# Fitting a helical minibinder to an EF-hand protein

The chemical problem at this site was to cover exposed leucine, phenylalanine and methionine side chains while accommodating the many charged residues, mostly glutamates, scattered around them. The target was a eukaryotic EF-hand domain-containing protein, and the binder was a three-helix miniprotein of 76 residues. All structures and binding effects described here were inferred by computation, and none was observed experimentally.

Target sequence: KKPAGQNAKSKKSGPKLELTEEQKQEIKEAFDLFDTEGTGTIDTKEIKVAMRALGFEPKKEEIKKMIADIDKEGTGRLDFNDFMTLMTSKMNEKDYKEEIMKAFRLFDDDETGKISFKNLKRVAKELGENLTDEELQEMIDEADRDGDGEINESEFFRIMKKTSLY

Starting binder: PSPKEKAQRKYRRIAKMKLKGLEKYAKKYGTDNPVIKLMVKTVLKKLKKFIKNPGSKQEIYDLAEAAQALMLLLAN

Modelled complex:
Amino acid sequence: KKPAGQNAKSKKSGPKLELTEEQKQEIKEAFDLFDTEGTGTIDTKEIKVAMRALGFEPKKEEIKKMIADIDKEGTGRLDFNDFMTLMTSKMNEKDYKEEIMKAFRLFDDDETGKISFKNLKRVAKELGENLTDEELQEMIDEADRDGDGEINESEFFRIMKKTSLY
Amino acid sequence: PSPKEKAQRKYRRIAKMKLKGLEKYAKKYGTDNPVIKLMVKTVLKKLKKFIKNPGSKQEIYDLAEAAQALMLLLAN
């Protein structure tokens, strides 16, 4: 039974800082990768790798401060509740645009800052997809507002947000 | 096991986790966006290749970041 007063019936703006159940499960799975003995704790030395598995790129000073804030007694261990709290904070800090750009970089293997017809055709061929040249060109044409035959970062971002004018 | 072998086991486990997660999101949410579809298929294939023949630490970190980004996009 829930303690009284913890369920906010306040009708305030929604809980923007709460993660979805799927996100919580992802964090649990990352934690469990390093809790190999099932103790409910992980070595604080594993924090960086666990965060990288969740798609973060923490700096040394960030990690150092996180450990200092949580492991005040110097046990060298981090429990799941502390890990969940840390990851929730980090996920709420994510810039949606920056996350999209991580995917862009995978396609821009030439590092030109643009996704070309050649890039898309290479990827489709590697995947064994039966996309015709016409279909590939349609993907580019839908995005390519400046007519240069390539998809720049801005155009890519627009496609990914589904904000185009149809 | 050597330090290299221990690291490869860890990276392989990360790759398996991200493969499973991205497959789950792609199946659950789907998308009509052909670029997102192609990116999801690309990352899934790269993760499968990594599991069979693990590469560098940087490679799996990059794949994990891309997989997480796509899962976020699929869910939104």

In each round, a script mutated the incumbent, meaning the best design so far, and the variant was compared with it. Mutated positions always belong to the binder, and the residues they contact belong to the target.

## Binder helices 1 and 3

Round 1 combined isoleucine 14 to tryptophan, tyrosine 25 to lysine and leucine 72 to isoleucine, and the predicted binding was far worse. Ile14 had rested against the target's Ala53, Tyr25 had hydrogen-bonded to Glu26, and Leu72 had touched Tyr96 and Glu99. The variant could not be placed reliably on the target, leaving its contacts and the responsible mutation unknown. The starting design remained the incumbent.

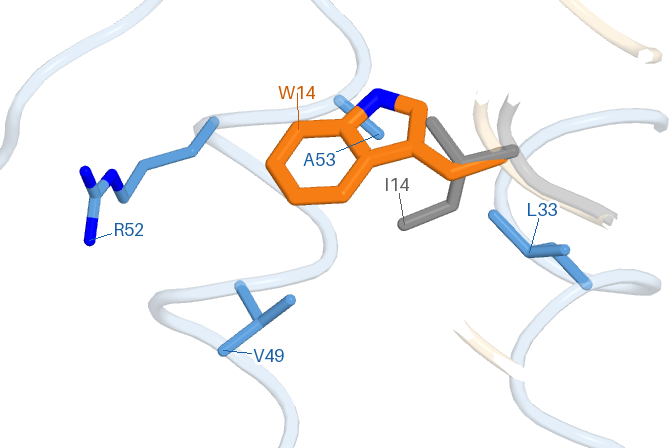
Isoleucine 14 to tryptophan near target Leu33, Val49, Arg52 and Ala53, with the old side chain gray, the new one orange and target residues blue. The close-ups each come from a single predicted structure, whose polar contacts are dashed; the discussion ignores those that don't recur across predictions.

In round 2, bearing alanine 64 to arginine, the binder was predicted to bind far less strongly, and the mutation was dropped. Ala64, on helix 3, had sat against the target's Ala53. No dependable binding geometry emerged, but a site occupied by a methyl group probably lacked room for a long, charged chain.

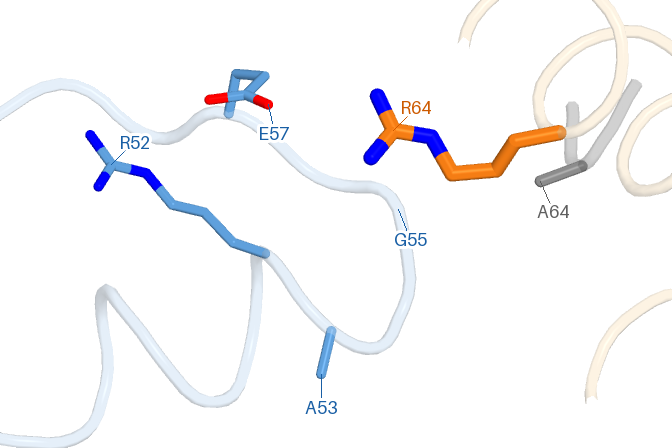
Alanine 64 to arginine, with target Arg52, Ala53, Gly55 and Glu57.

## Nonpolar contacts and their charged borders

The round 3 variant, with arginine 13 to leucine, leucine 70 to isoleucine and leucine 73 to phenylalanine, engaged the target less strongly than the incumbent in the model. Leu13 kept the contact with the target's Leu33, Ile70 newly reached Ala103, and Phe73 added Met160 and Lys161 to its neighbors Tyr96 and Ile100. These added contacts did not explain the decline, and all three mutations were discarded.

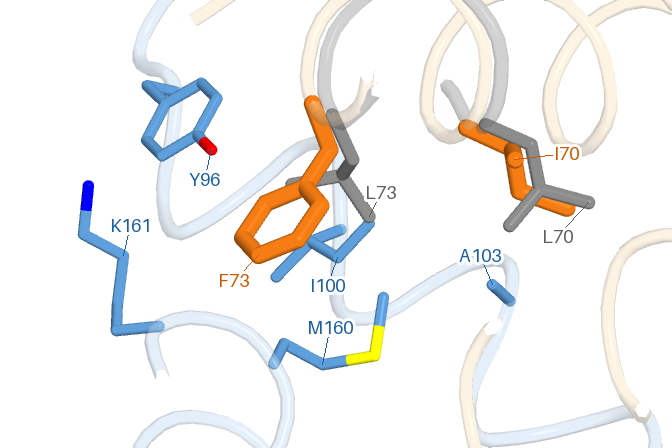
Leucine 73 to phenylalanine and leucine 70 to isoleucine, with target Tyr96, Ile100, Ala103, Met160 and Lys161.

For round 4, valine 35 to alanine, the takeaway was that predicted binding deteriorated. On helix 2, Val35 had touched the target's Met139 and Ile159, whereas alanine reached only Ile159. Helix 1 also lost hydrogen bonds, though its Lys20 gained a salt bridge to target Glu29. The smaller side chain probably left a hydrophobic space underfilled, and valine stayed.

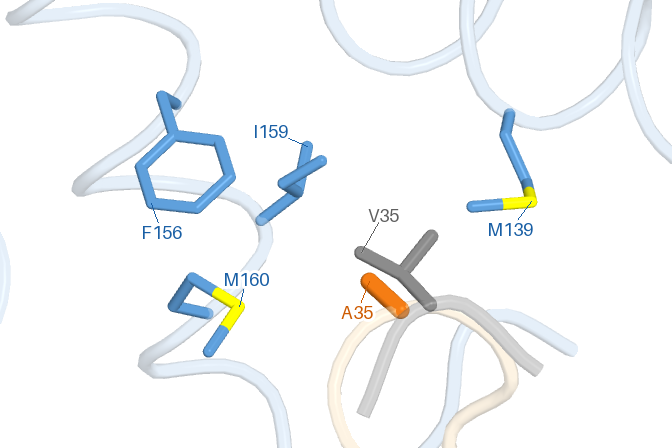
Valine 35 to alanine, with target Met139, Phe156, Ile159 and Met160.

With glutamate 65 to aspartate, alanine 69 to leucine and methionine 71 to arginine in place, the round 5 binder was expected to bind worse. Asp65 kept the salt bridge to target Arg52 and added one to Lys102, but traded an unfavorable neighbor, Glu57, for another, Glu99. Leu69 reached Ile100, and Arg71 paired with Glu29. Meanwhile, the binder's Ile14 and Met17 left target Ala53, a loss that may have outweighed the gains. The set was dropped with no single cause identified.

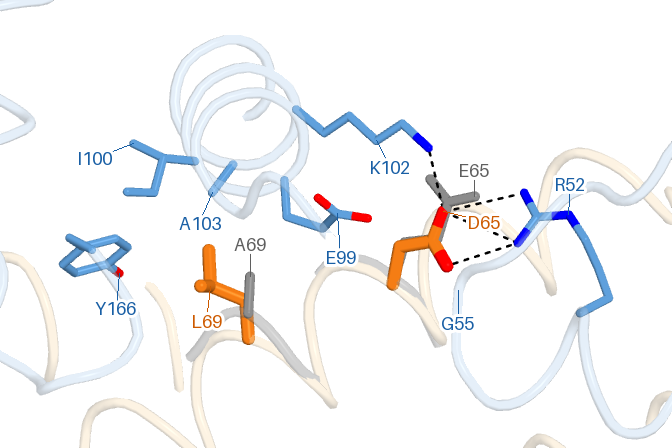
Glutamate 65 to aspartate and alanine 69 to leucine, with target Arg52, Gly55, Glu99, Ile100, Lys102 and Ala103.

Bearing arginine 13 to leucine alone, the round 6 binder bound less strongly in the prediction, so arginine stayed. Both side chains lay against the target's Leu33, and the only loss was a distant hydrogen bond from binder Tyr25 to target Glu26. The local contacts offered no explanation, but this mutation could have contributed to the decline in round 3.

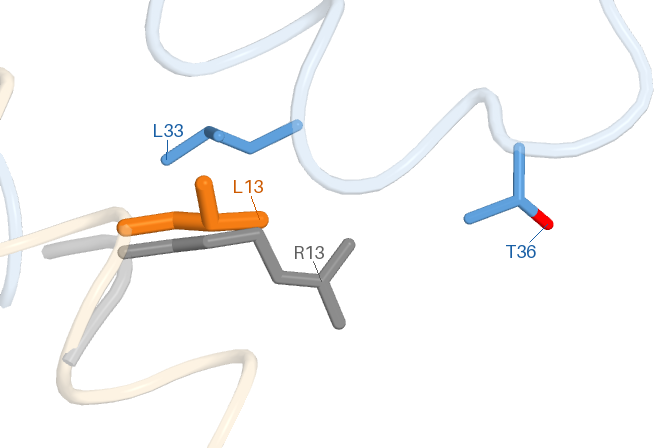
Arginine 13 to leucine, with target Leu33 and Thr36.

Round 7's lysine 41 to proline variant was computed to engage the target less strongly than the incumbent and was set aside. Lys41 had leaned on the target's Leu127 and formed a salt bridge with Glu129, while proline kept only Leu127. Binder Met39 also lost target Phe156. Proline lacks both the charge and a backbone amide hydrogen, so it may have disturbed helix 2 as well as removing the ion pair.

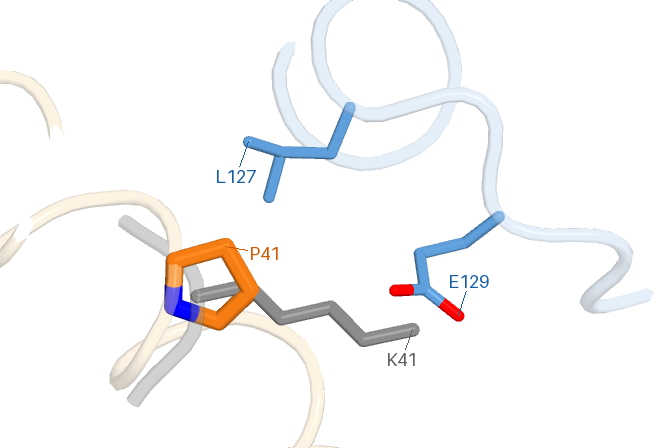
Lysine 41 to proline, with target Leu127 and Glu129.

## The target's central linker and N-terminal helices

In round 8, leucine 72 to phenylalanine, predicted binding improved. Near the end of helix 3, the ring preserved leucine's contacts with the target's Tyr96 and Glu99 and extended to Lys94. A broader side chain plausibly covered more of this surface, although binder Pro34 lost touch with target Met139. This variant became the incumbent.

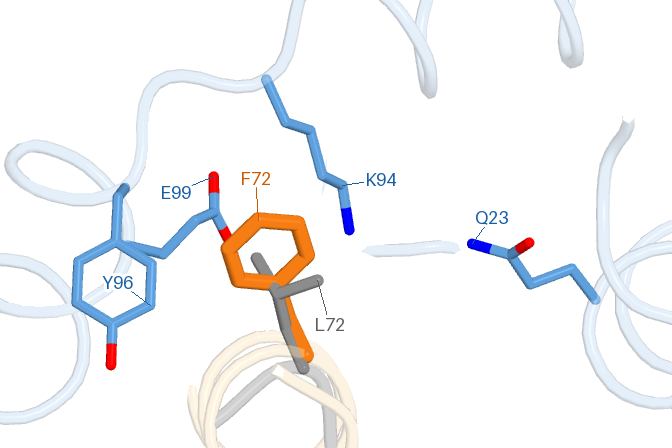
Leucine 72 to phenylalanine, with target Gln23, Lys94, Tyr96 and Glu99.

Round 9 introduced lysine 10 to asparagine, isoleucine 14 to phenylalanine and asparagine 76 to isoleucine, and modelled binding was far worse. Asn10 gave up lysine's contact with target Phe34 and its salt bridge to Glu46. Phe14 added Val49 and Arg52 to Leu33 and Ala53, while the binder's Ala64 came away from Ala53. Ile76 settled more fully against Tyr96. Either the lost ion pair or crowding by the ring could have mattered, and none of the mutations was kept.

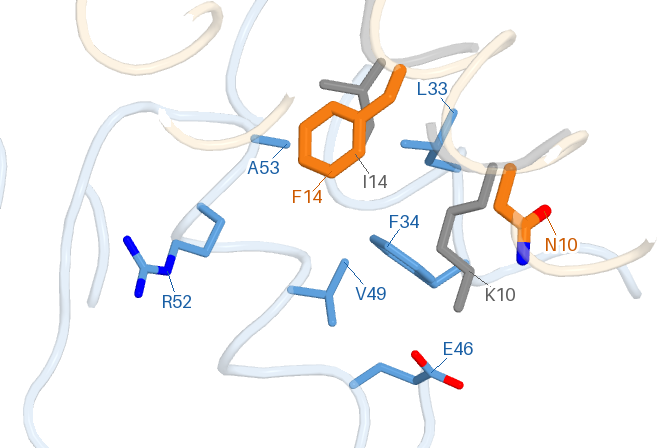
Isoleucine 14 to phenylalanine and lysine 10 to asparagine, with target Leu33, Phe34, Glu46, Val49, Arg52 and Ala53.

Carrying tyrosine 25 to methionine, tyrosine 61 to proline and glutamine 68 to methionine, the round 10 binder was predicted to bind far less strongly and was rejected. Tyr25 and Gln68 had both hydrogen-bonded to the target's Glu26, and Tyr61 had lain against Arg52. The variant had no trustworthy docked structure. Removing polar partners for Glu26 and placing proline in helix 3 were both possible causes.

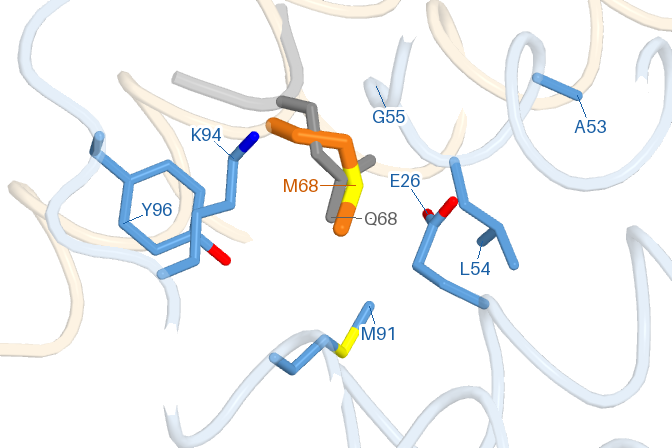
Glutamine 68 to methionine, with target Glu26, Ala53, Leu54, Gly55 and Tyr96.

The glutamine 68 to arginine variant of round 11 engaged the target less strongly than the incumbent in the model. Arginine left the target's Glu26 and Leu54, kept Gly55, and reached Phe56, Tyr96 and a salt bridge with Glu99. The binder's Tyr25 also lost Glu26, while its Lys18 paired with that glutamate. The longer chain seemed to unsettle the local fit despite the new ion pairs, so glutamine stayed.

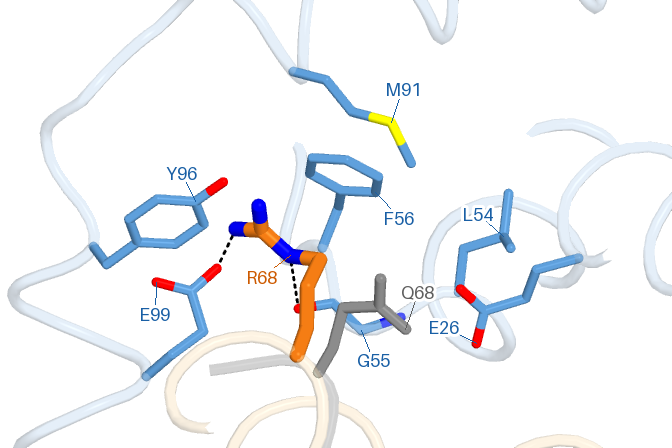
Glutamine 68 to arginine, with target Glu26, Leu54, Gly55, Phe56, Tyr96 and Glu99.

The takeaway for round 12, lysine 24 to arginine, was that predicted binding improved. Lys24, on helix 1, had made no persistent contact, whereas arginine formed a salt bridge with the target's Glu29. Its longer reach and flat guanidinium group probably suited this acidic edge. The binder's Arg13 also gained a hydrogen bond to the backbone of target Leu33. Arg24 joined Phe72 in the incumbent.

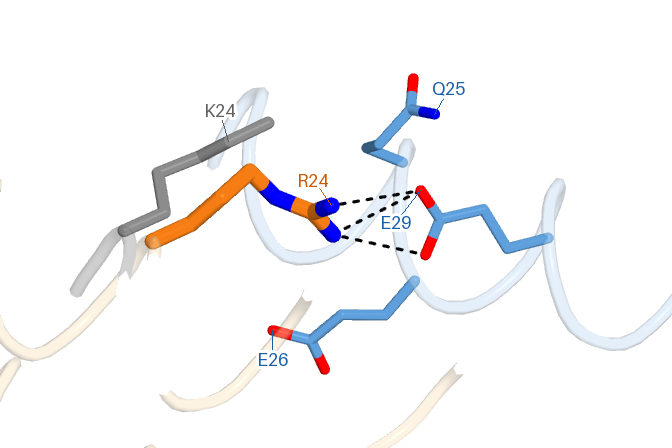
Lysine 24 to arginine, with target Gln25, Glu26 and Glu29.

## The C-terminal hydrophobic patch and the interface rim

With valine 35 to methionine, alanine 66 to aspartate and leucine 73 to isoleucine, the round 13 binder was expected to bind better. Met35 kept the target's Met139, Phe156 and Ile159, gave up Met160, and reached Phe107 and Leu120. Asp66 met Leu106, which alanine had only grazed. Ile73 kept Ile100 and exchanged Tyr96 for Glu99 and Met160. Fuller hydrophobic filling at position 35 would agree with round 4, but no mutation was isolated. All three were carried forward.

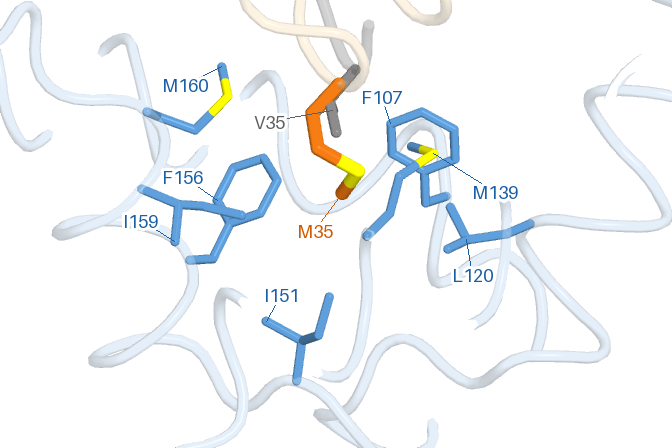
Valine 35 to methionine, with target Phe107, Leu120, Met139, Phe156, Ile159 and Met160.

Bearing methionine 17 to valine, tyrosine 25 to histidine and leucine 38 to glutamine, the round 14 binder had essentially unchanged predicted strength. Val17 kept the target's Glu29 and Leu33 but lost Ala30 and Ala53. His25 stayed against Glu22 and Glu26 without the hydrogen bond. Gln38 kept Phe107 and swapped Leu131 and Met139 for Leu127. New salt bridges from binder Lys18 and Arg24 to target Glu26 may have compensated. The incumbent stood.

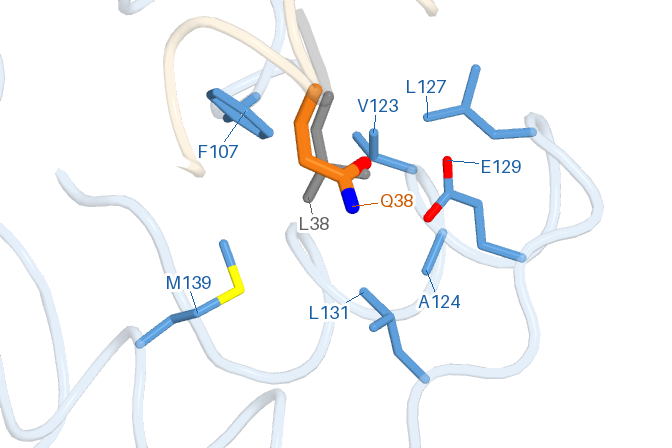
Leucine 38 to glutamine, with target Phe107, Leu127, Leu131 and Met139.

Round 15's phenylalanine 72 to leucine variant was modelled to engage the target about as strongly as the incumbent. Leucine retained the target's Tyr96 and Glu99 and lost Lys94, reversing the change of round 8 without an evident cost. The ring's advantage perhaps depended on the rest of the design, which had since changed. Phe72 was retained.

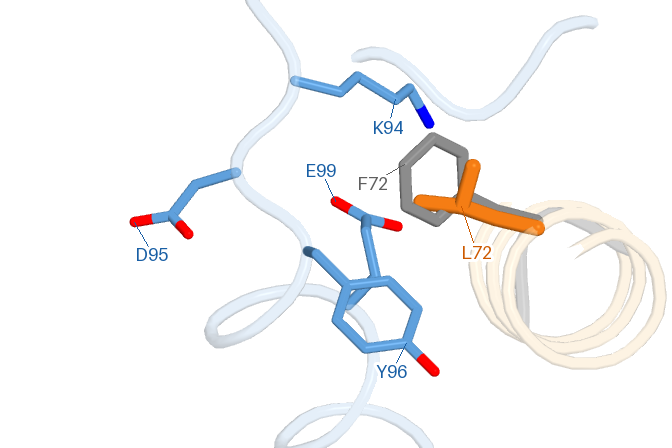
Phenylalanine 72 to leucine, with target Lys94, Asp95, Tyr96 and Glu99.

For lysine 18 to arginine in round 16, predicted binding held steady. Lysine's hydrogen bond to the backbone of target Ala53 gave way to contact with Leu54, and the binder's Gln68 lost its bond to target Glu26. Either long, basic side chain appeared acceptable here, and lysine stayed.

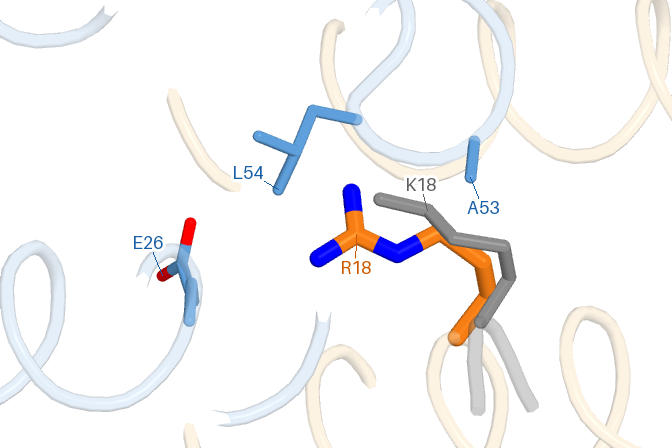
Lysine 18 to arginine, with target Glu26, Ala53 and Leu54.

With glutamine 68 to asparagine in round 17, the binder was expected to bind about the same. The shorter amide kept the target's Leu54 and Gly55 and hydrogen-bonded to the Ala53 backbone instead of Glu26. Binder Tyr25 also lost its bond to target Glu26, which paired with binder Lys18 and Arg24. Taken with round 11, this suggested that a compact side chain beside Leu54 mattered more than any particular bond to Glu26. The mutation was not adopted.

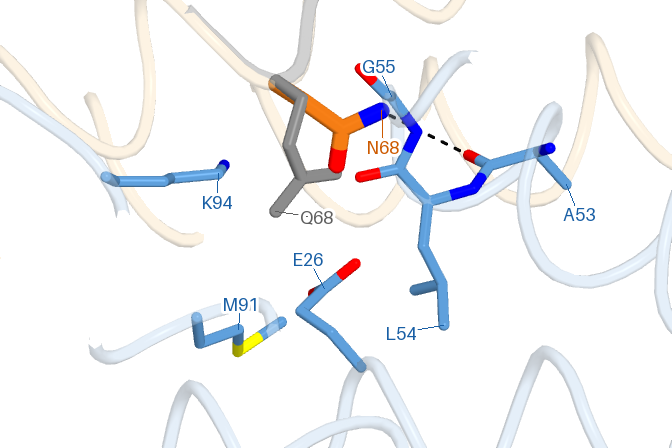
Glutamine 68 to asparagine, with target Glu26, Ala53, Leu54 and Gly55.

Bearing isoleucine 36 to lysine, the round 18 binder was predicted to bind with much the same strength. Lysine preserved the contact with the target's Met160 and added a hydrogen bond to its backbone. Its hydrocarbon stem probably stood in for isoleucine, and the incumbent was unchanged.

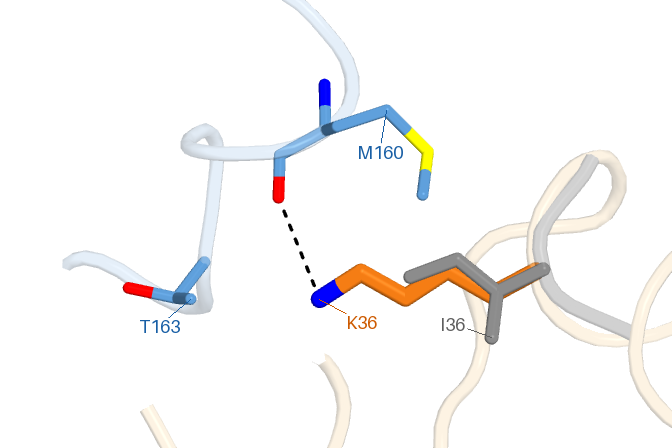
Isoleucine 36 to lysine, with target Met160 and Thr163.

## The whole interface

The best design was the one from round 13, carrying Arg24, Met35, Asp66, Phe72 and Ile73. It had a confidently modelled interface and was predicted to bind far better than the starting binder.

Final binder: PSPKEKAQRKYRRIAKMKLKGLERYAKKYGTDNPMIKLMVKTVLKKLKKFIKNPGSKQEIYDLAEDAQALMFILAN

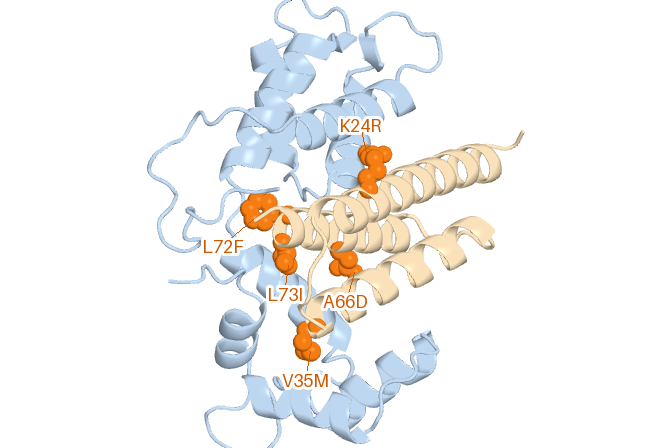
The final complex, with the target pale blue, the binder pale orange and the side chains that differ from the start as orange spheres.

The predictions favored nonpolar side chains over the target's C-terminal patch, with binder Met35 and Met39 against target Phe107 and Phe156. Binder Ile73 covered target Ile100 and Met160, and position 72 accepted phenylalanine or, in the final design, leucine beside target Tyr96. Near target Ala53 and Leu54, the favored binder residues were a small Ala64 and a neutral amide at position 68. Ile14 was also retained there, though larger rings were tested only alongside other mutations.

Around the rim, the models favored long, basic side chains. Binder Arg24 paired with target Glu29, Lys41 with Glu129 and Lys10 with Glu46, although the last was never tested alone. Binder positions 18 and 36 tolerated the alternatives tried. The predictions argued against alanine at 35, leucine at 13, proline at 41 and arginine at 64 or 68, and against assuming that a new contact would help when it came at the expense of the surrounding fit.